Biochemist: The target is a cAMP phosphodiesterase from Synechococcales, possibly just one domain of it, and the binder is a nanobody.

The target sequence is MALPLLLAGGAAQAAPATQAEMNLYTRIAAVNVCISRTAGVDFDKSVAIAGETIAQLIQGQHQGQIQQVPGKTLTIEELRKGSINSAVLGAAEICPKSVPPEVMKKVEAALKQAGAKAPAPSK

The starting nanobody is QVQLQESGGGLVQAGGSLRLSCAASGTISFVIYTGWYRQAPGKERELVASITRSGITNYADSVKGRFTISRDNAKNTVYLQMNSLKPEDTAVYYCAVVRRKDFTTIELGEYWGQGTQVTVSS

Modelled complex:
């Protein structure tokens, strides 16, 4: 039966996730967290579900490859870590009141360390 | 390597306008936000305006209603439109881009421009 071989032709879909696709996935994950929080789901569970959803999508659609991480096939564990972090940062951006204060402190500390330190006036 | 280049500074009379530009030499991965900062002589550097990847803007109280931040993704450029300028706006203005250092961590990194002088005479 040749039909199963035709279904395996999906290998031609091994393009890395573009920046536009990653931006969309991050927004979907963040909105999902915000909605879950409004529905009463605790934050850890909310970001775990949103992060796993995006990780599985990147693995399935892009075979673990992201244009912004050139030349690397990310493991499912790396995809989970990265996608959970995307969901946390995205939720902190769009629904900060739904993010626990201790998580907001960590996000704000990271932003302050990176953004609050200006280069010396000579640079 | 991506470089940031500010332009558009200069000398202007109080009540006038300037438009600052911050052009990136290429696409920056995993951007969180782009911000304009300023530092007046003898003062600490302060955030003036920022725009996130999703387009959410934030402004210092001292510039609300007078300054507008915007972004042109096709040109990799962020703008600061400064209207109704006051002598108190005199400072060196810096552009900064904050990004994730990689996909798997929450660690952030940054690019800074060299700064452009804005001088508002009374």
């Amino acid at each position: 039966m040749a039909l199963p071989l035709l279904l395996a032709g999906g290998a031609a879909q091994a393009a890395p996730a573009t920046q536009a696709e990653m931006n969309l996935y991050t927004r979907i994950a963040a909105v999902n967290v915000c909605i879950s929080r409004t529905a009463g789901v605790d934050f850890d569970k909310s970001v775990a579900i949103a992060g796993e959803t995006i990780a599985q999508l990147i693995q399935g659609q892009h075979q673990g490859q992201i244009q912004q991480v050139p030349g690397k096939t990310l493991t499912i564990e790396e995809l989970r870590k990265g996608s959970i972090n995307s969901a946390v940062l995205g939720a902190a951006e769009i629904c900060p009141k739904s993010v626990p204060p201790e998580v907001m402190k960590k996000v704000e500390a990271a932003l302050k360390q990176a953004g609050a330190k200006a280069p010396a006036p000579s640079k | 390597q991506v470089q940031l280049q500010e332009s558009g500074g200069g000398l202007v009379q109080a009540g006038g306008s300037l438009r600052l530009s911050c052009a990136a030499s290429g696409t920056i991965s995993f951007v969180i936000y782009t911000g304009w900062y300023r530092q007046a002589p003898g003062k600490e550097r302060e955030l003036v305006a920022s725009i996130t990847r999703s387009g959410i803007t934030n402004y210092a109280d001292s510039v609300k209603g007078r300054f507008t931040i915007s972004r042109d993704n096709a040109k990799n450029t962020v703008y600061l439109q400064m209207n109704s300028l006051k002598p108190e706006d005199t400072a060196v203005y810096y552009c900064a881009v904050v990004r994730r250092k990689d996909f798997t961590t929450i660690e952030l990194g940054e690019y800074w421009g060299q700064g452009t002088q804005v001088t508002v005479s009374s």

Where is the site?

Structural biologist: On a largely helical surface with adjoining loops. The structures and the effect of every edit come from computation, not measurement. Numbering is sequential along each chain, not by an antibody scheme.

Biochemist: Taking the starting nanobody as the working design, is p.Arg100Pro predicted to outperform it?

Structural biologist: No, it is predicted to underperform badly. In CDR3, Arg100 hydrogen-bonds to the target's Ser86 and Gly82 backbone and rests against its Leu89. Proline cannot donate those bonds and restricts the loop, which may be why no reliable pose emerges.

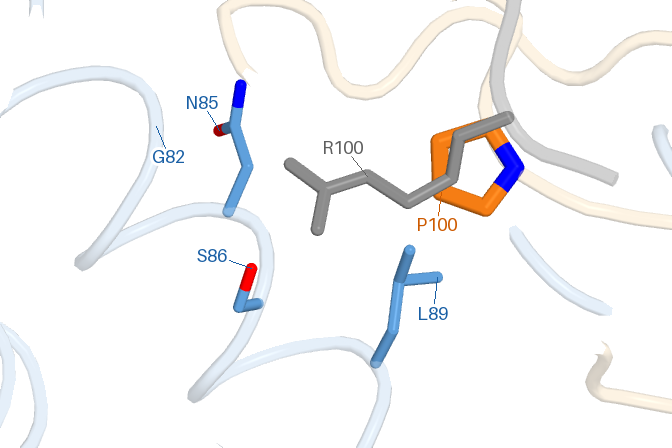
The p.Arg100Pro edit near target Gly82, Ser86 and Leu89, with the old side chain gray, the new one orange and target residues blue. In every panel, a dashed line is a polar contact in that particular model; the description keeps to bonds found in a majority of the models.

Biochemist: Would you expect p.Thr52Pro with p.Leu108Asn to help the binder engage?

Structural biologist: No, they should greatly hinder engagement. Thr52 in CDR2 hydrogen-bonds to target Glu93, while Leu108 in CDR3 lies against target Ala110 and Leu111. The variant cannot be placed with confidence. Either losing the hydroxyl or putting an amide on a nonpolar patch could be responsible.

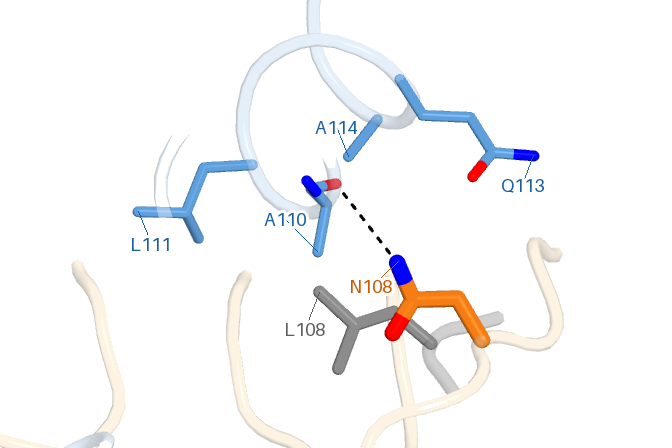
The p.Leu108Asn edit beside target Ala110, Leu111 and Ala114.

Biochemist: Does p.Ile32Val with p.Leu108Phe weaken predicted binding?

Structural biologist: No, the pair is predicted to strengthen it, and both enter the working design. Phe108 keeps target Ala110 and Leu111 and also reaches Leu89, while binder Ile106 gains contact with target Asn85. In CDR1, Ile32 grazes target Leu89 and Leu111, and valine grazes only the latter. The larger ring plausibly covers the nonpolar patch better, though neither edit is tested alone.

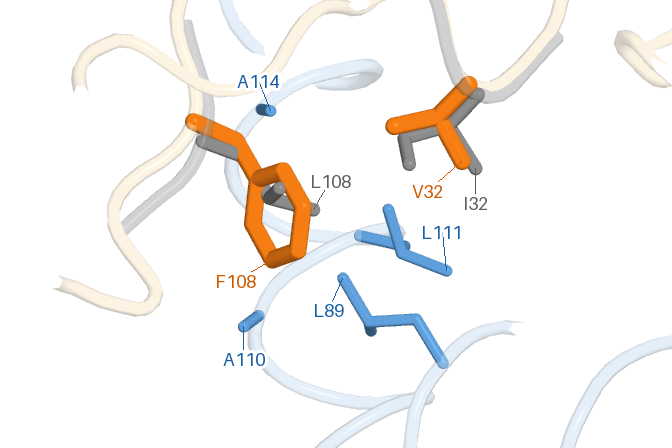
The p.Leu108Phe and p.Ile32Val edits with target Leu89, Ala110 and Leu111.

Biochemist: Explain what p.Ser29Pro does to modelled binding.

Structural biologist: It leaves modelled binding about the same and is not kept. Both serine and proline at this CDR1 position sit against target Gln68, suggesting that the contact does not need a hydroxyl.

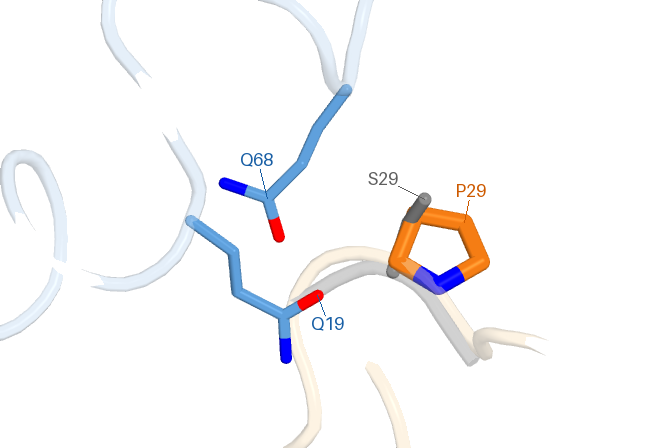
The p.Ser29Pro edit with target Gln19 and Gln68.

Biochemist: In short, what is the expected effect of p.Thr104Pro with p.Ile106Val?

Structural biologist: They are expected to diminish binding sharply. Binder Thr104 touches target Glu78 and makes a backbone hydrogen bond to target Asn85, which binder Ile106 also contacts. The variant has no dependable pose. Proline may disrupt that backbone arrangement, and valine has less reach, but their effects cannot be separated.

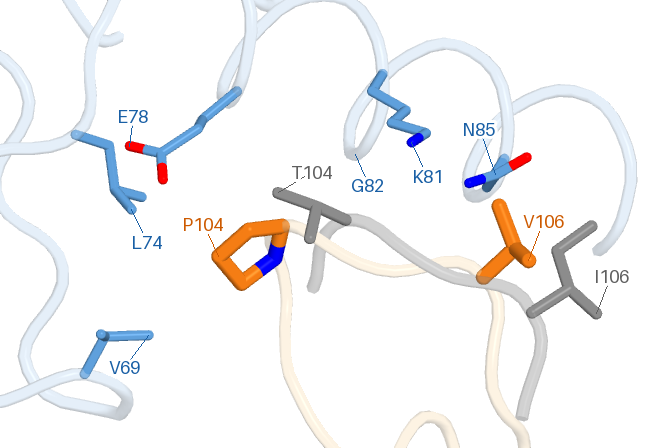
The p.Thr104Pro and p.Ile106Val edits near target Glu78, Lys81 and Asn85.

Biochemist: Would the nanobody be predicted to bind better or worse after p.Thr104Val with p.Glu110Ser?

Structural biologist: Better, by prediction, and both are carried forward. Val104 keeps the backbone bond to target Asn85 and the contact with Glu78, and adds Lys81. Binder Glu110 only skims target Ala114 and Lys117, whereas serine hydrogen-bonds to the Ala114 backbone. Valine may suit the carbon stems of the charged side chains, and a short polar residue may fit close to the helix.

Elsewhere, binder Val32, Phe103 and Ile106 settle against target Leu111, Ser83 and Leu89 respectively, while binder Ile56 leaves target Ile94. The credit belongs to the pair.

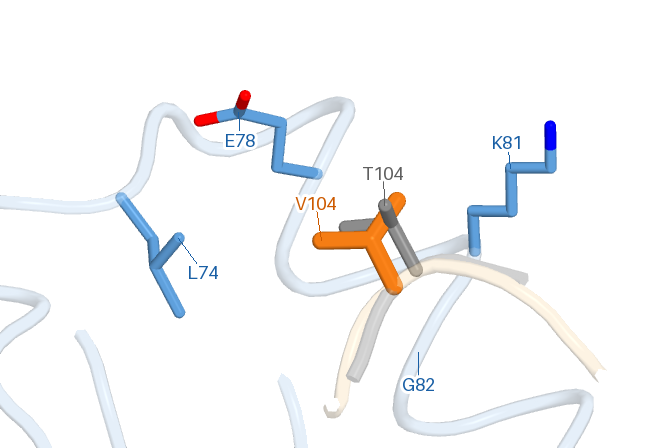
The p.Thr104Val edit with target Leu74, Glu78 and Lys81.

Biochemist: Is it correct to say that p.Ile106Met outperforms the working design in predicted binding?

Structural biologist: Yes, it is predicted to outperform it, and it is kept. Isoleucine touches target Asn85 and Leu89, and methionine retains both while extending to Val88. This step has a single edit, so the gain belongs to methionine, probably because its longer, flexible chain follows the helix surface further.

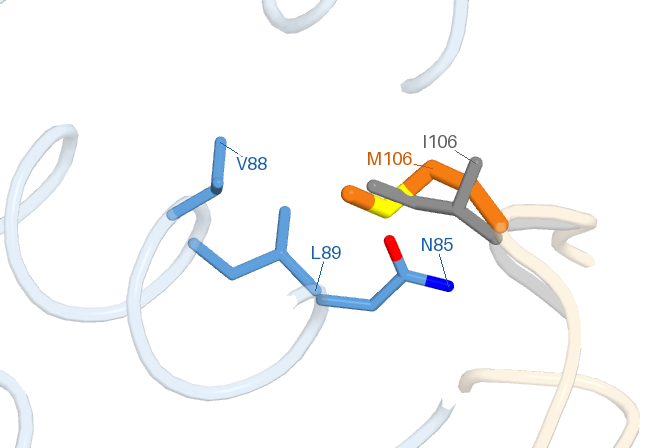
The p.Ile106Met edit with target Asn85, Val88 and Leu89.

Biochemist: Would you expect p.Ser54Ala with p.Ser110Leu to help engagement?

Structural biologist: No, they should hinder it. In CDR2, Ser54 bonds to target Glu93 through both backbone and side chain; alanine stays in contact but keeps only the backbone bond. Leu110 trades the bond to target Ala114 for contact with Gly115. Binder Val32, Tyr37 and Val98 also lose their packing. Each edit removes a bonding hydroxyl, so either could contribute.

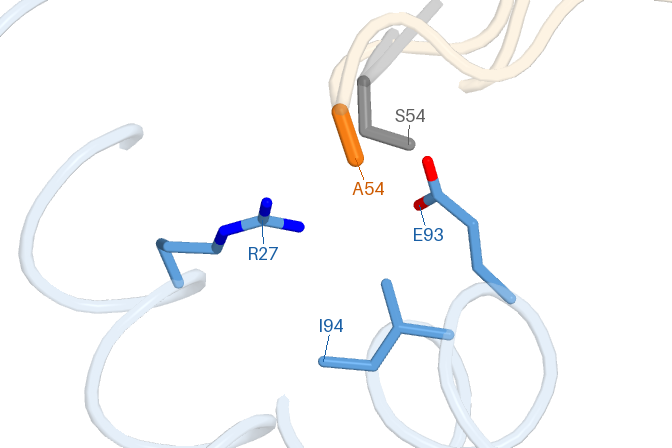
The p.Ser54Ala edit with target Arg27, Glu93 and Ile94.

Biochemist: Does p.Phe103Val with p.Val104Tyr weaken predicted binding?

Structural biologist: Yes, the predicted loss is large. Binder Phe103 nestles among target Met22, Ile66, Leu74, Leu79, Gly82 and Ser83, whereas valine merely brushes Gly82. Tyr104 keeps its predecessor's contacts, touches target Leu74 and hydrogen-bonds to target Lys72 and Glu78. My inference is that these additions cannot repay an emptied hydrophobic pocket, although tyrosine may carry its own cost.

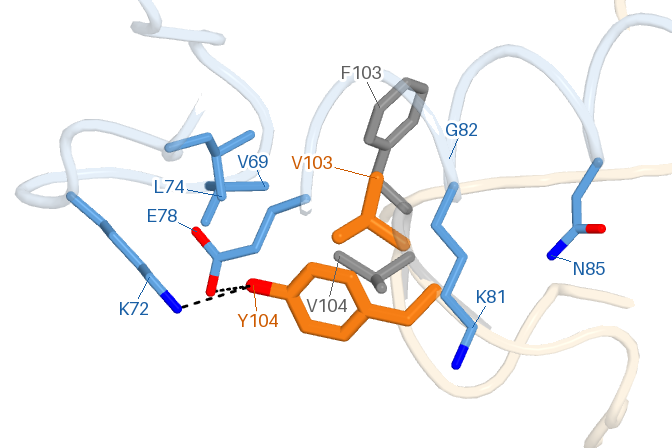
The p.Phe103Val and p.Val104Tyr edits near target Lys72, Leu74, Glu78 and Gly82.

Biochemist: Explain what p.Gly109Phe does to computed binding.

Structural biologist: It leaves computed binding essentially unchanged, so the working design keeps glycine. Either residue makes only glancing contact with target Ala114. A large hydrophobic group seems to offer little where it finds no surface to cover.

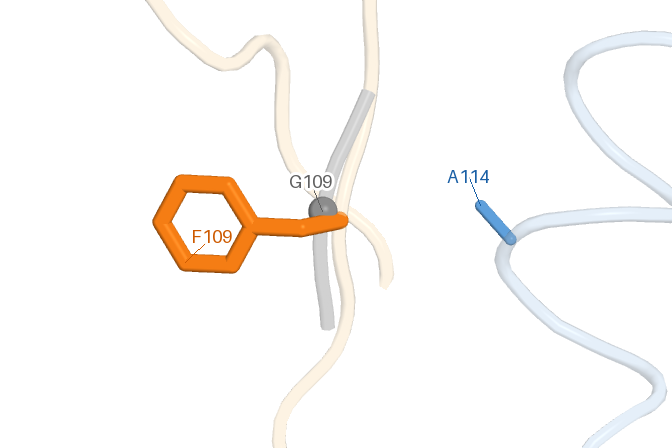
The p.Gly109Phe edit beside target Ala114.

Biochemist: Briefly, what is the expected effect of p.Tyr33Trp with p.Ser110Phe?

Structural biologist: They are expected to diminish binding greatly. Binder Tyr33 lightly touches target Leu111 and Gly115, while tryptophan finds no consistent partner. Phe110 lies against target Gly115 and Ala118 but gives up serine's hydrogen bond. Despite some new contacts elsewhere, target Gln68 loses its contact with binder Ser29 and its bond to the binder's Phe30 backbone. Added bulk at either position may shift the nanobody.

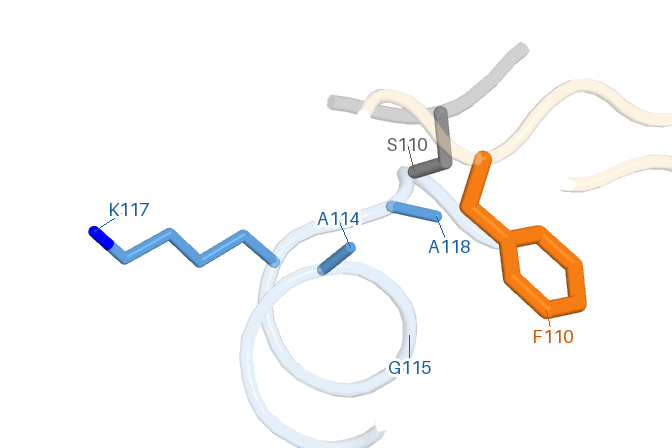
The p.Ser110Phe edit with target Ala114, Gly115 and Ala118.

Biochemist: Would predicted binding be better or worse after p.Ser29Leu?

Structural biologist: Worse, according to the prediction. Leucine still meets target Gln68, but binder Phe30 loses its backbone bond to that residue. In the binder's framework, Tyr37 leaves target Gly115 and Trp112 loses its bond to the target's Lys117 backbone. Since compact proline is tolerated here, leucine's size may be the difficulty, though the local contact does not explain the distant losses.

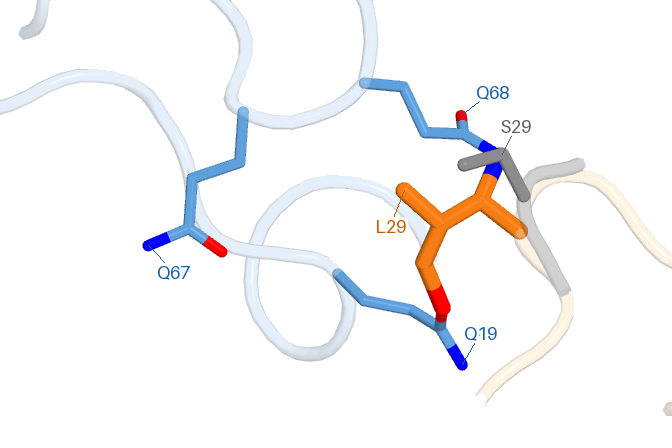
The p.Ser29Leu edit with target Gln19, Gln67 and Gln68.

Biochemist: Is the variant with p.Phe30Asp and p.Arg100Glu predicted to outperform the working design?

Structural biologist: No, it is predicted to fall far short. Besides making its backbone bond, binder Phe30 rests on target Gln68 and Val69, while aspartate just grazes target Gln19. Glu100 loses all of arginine's contacts and only brushes target Gln68. Carboxylates can replace neither an aromatic surface nor a hydrogen-bond donor, so both edits may hurt.

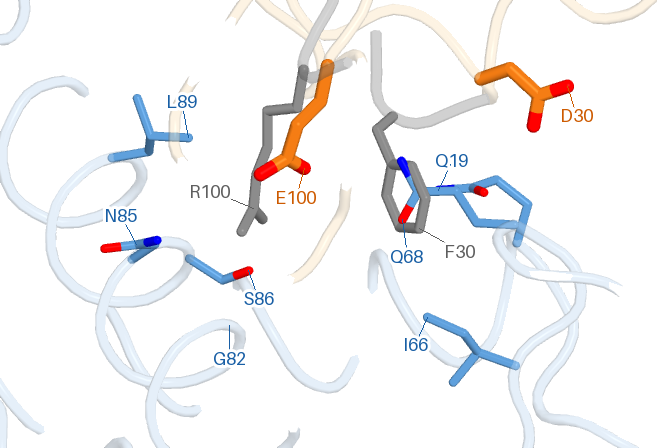
The p.Arg100Glu and p.Phe30Asp edits near target Gln19, Gln68, Gly82 and Ser86.

Biochemist: Would you expect p.Val32Ile with p.Arg100Leu to help engagement?

Structural biologist: No, they should hinder it severely. Ile32 touches target Leu111, as valine does. Leu100 preserves contact with target Leu89 but cannot bond to Gly82 or Ser86, and binder Phe30 shifts from target Val69 to Met22, losing its backbone bond. Together with the proline and glutamate variants, this suggests that arginine's polar tip matters, though the restored isoleucine may share the blame.

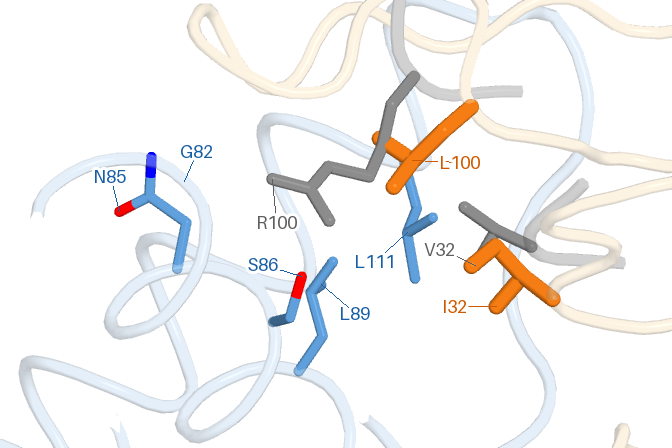
The p.Arg100Leu and p.Val32Ile edits with target Gly82, Ser86, Leu89 and Leu111.

Biochemist: Does p.Phe30His with p.Ser110Val weaken modelled binding?

Structural biologist: Yes, modelled binding is much weaker. His30 still touches target Gln68, but without the backbone bond or the contact with target Val69. Val110 meets target Ala114 without bonding to it, and binder Val98 loses contact there. A more polar ring, a missing hydroxyl or both could account for this.

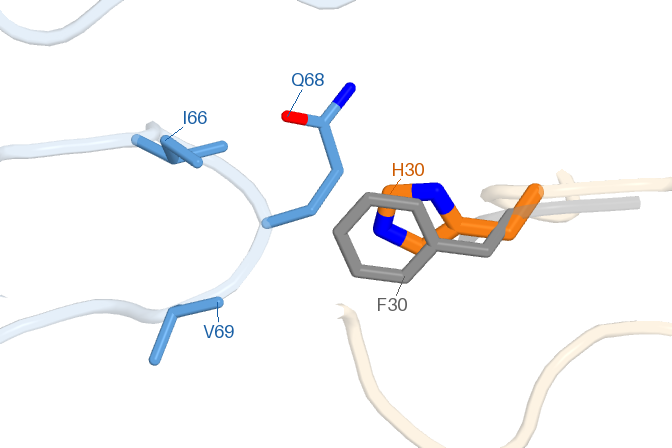
The p.Phe30His edit with target Ile66, Gln68 and Val69.

Biochemist: Explain what p.Phe103Gly does to predicted binding.

Structural biologist: It is predicted to impair binding severely. Glycine removes the whole ring from the pocket lined by target Met22, Ile66, Leu74 and Leu79, and no convincing pose remains. This single edit supports the idea that the pocket needs filling, although glycine may also loosen CDR3.

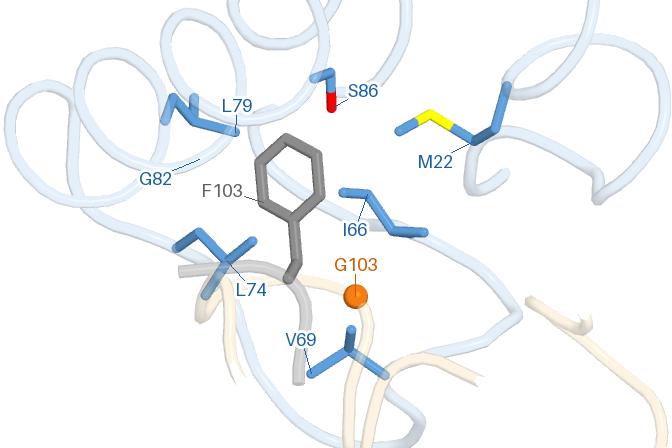
The p.Phe103Gly variant laid onto the earlier design's pose, with target Met22, Ile66, Leu74 and Leu79.

Biochemist: Which design comes out best overall?

Structural biologist: The one carrying p.Ile32Val, p.Thr104Val, p.Ile106Met, p.Leu108Phe and p.Glu110Ser. It is predicted to bind far better than the starting nanobody, and its interface is modelled with confidence.

Its sequence is QVQLQESGGGLVQAGGSLRLSCAASGTISFVVYTGWYRQAPGKERELVASITRSGITNYADSVKGRFTISRDNAKNTVYLQMNSLKPEDTAVYYCAVVRRKDFVTMEFGSYWGQGTQVTVSS

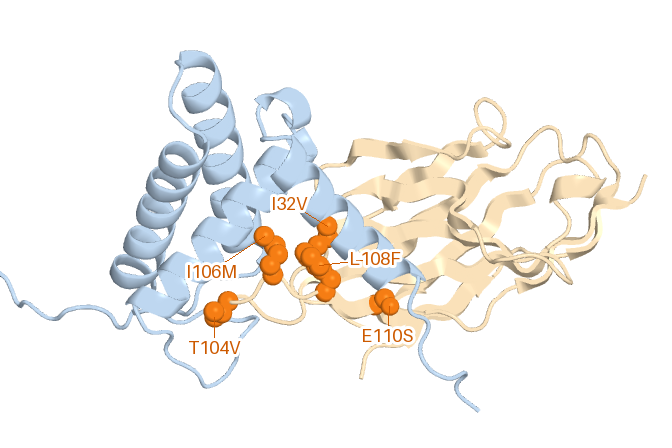
The whole final complex, with the target pale blue, the binder pale orange and side chains that differ from the start as orange spheres.

Biochemist: What does this target want from a binder?

Structural biologist: The predictions favor a CDR3 anchored by Phe103 in the hydrophobic pocket and by Arg100 donating hydrogen bonds to target Gly82 and Ser86. Around these, they favor nonpolar side chains that reach the helices: Met106 most clearly, with Phe108, Val104 and CDR1's Val32 supported only by paired edits. Paired edits also point to keeping the binder's Phe30 against target Gln68 and Val69, and to small hydroxyl residues, with Thr52 and Ser54 facing target Glu93 and Ser110 facing the target's Ala114 backbone.

They argue against shrinking binder Phe103, replacing Arg100 or putting leucine at 29. Less certainly, they disfavor proline at binder positions 52 and 104, polar replacements at 30 and 108, and hydrophobic ones at 110.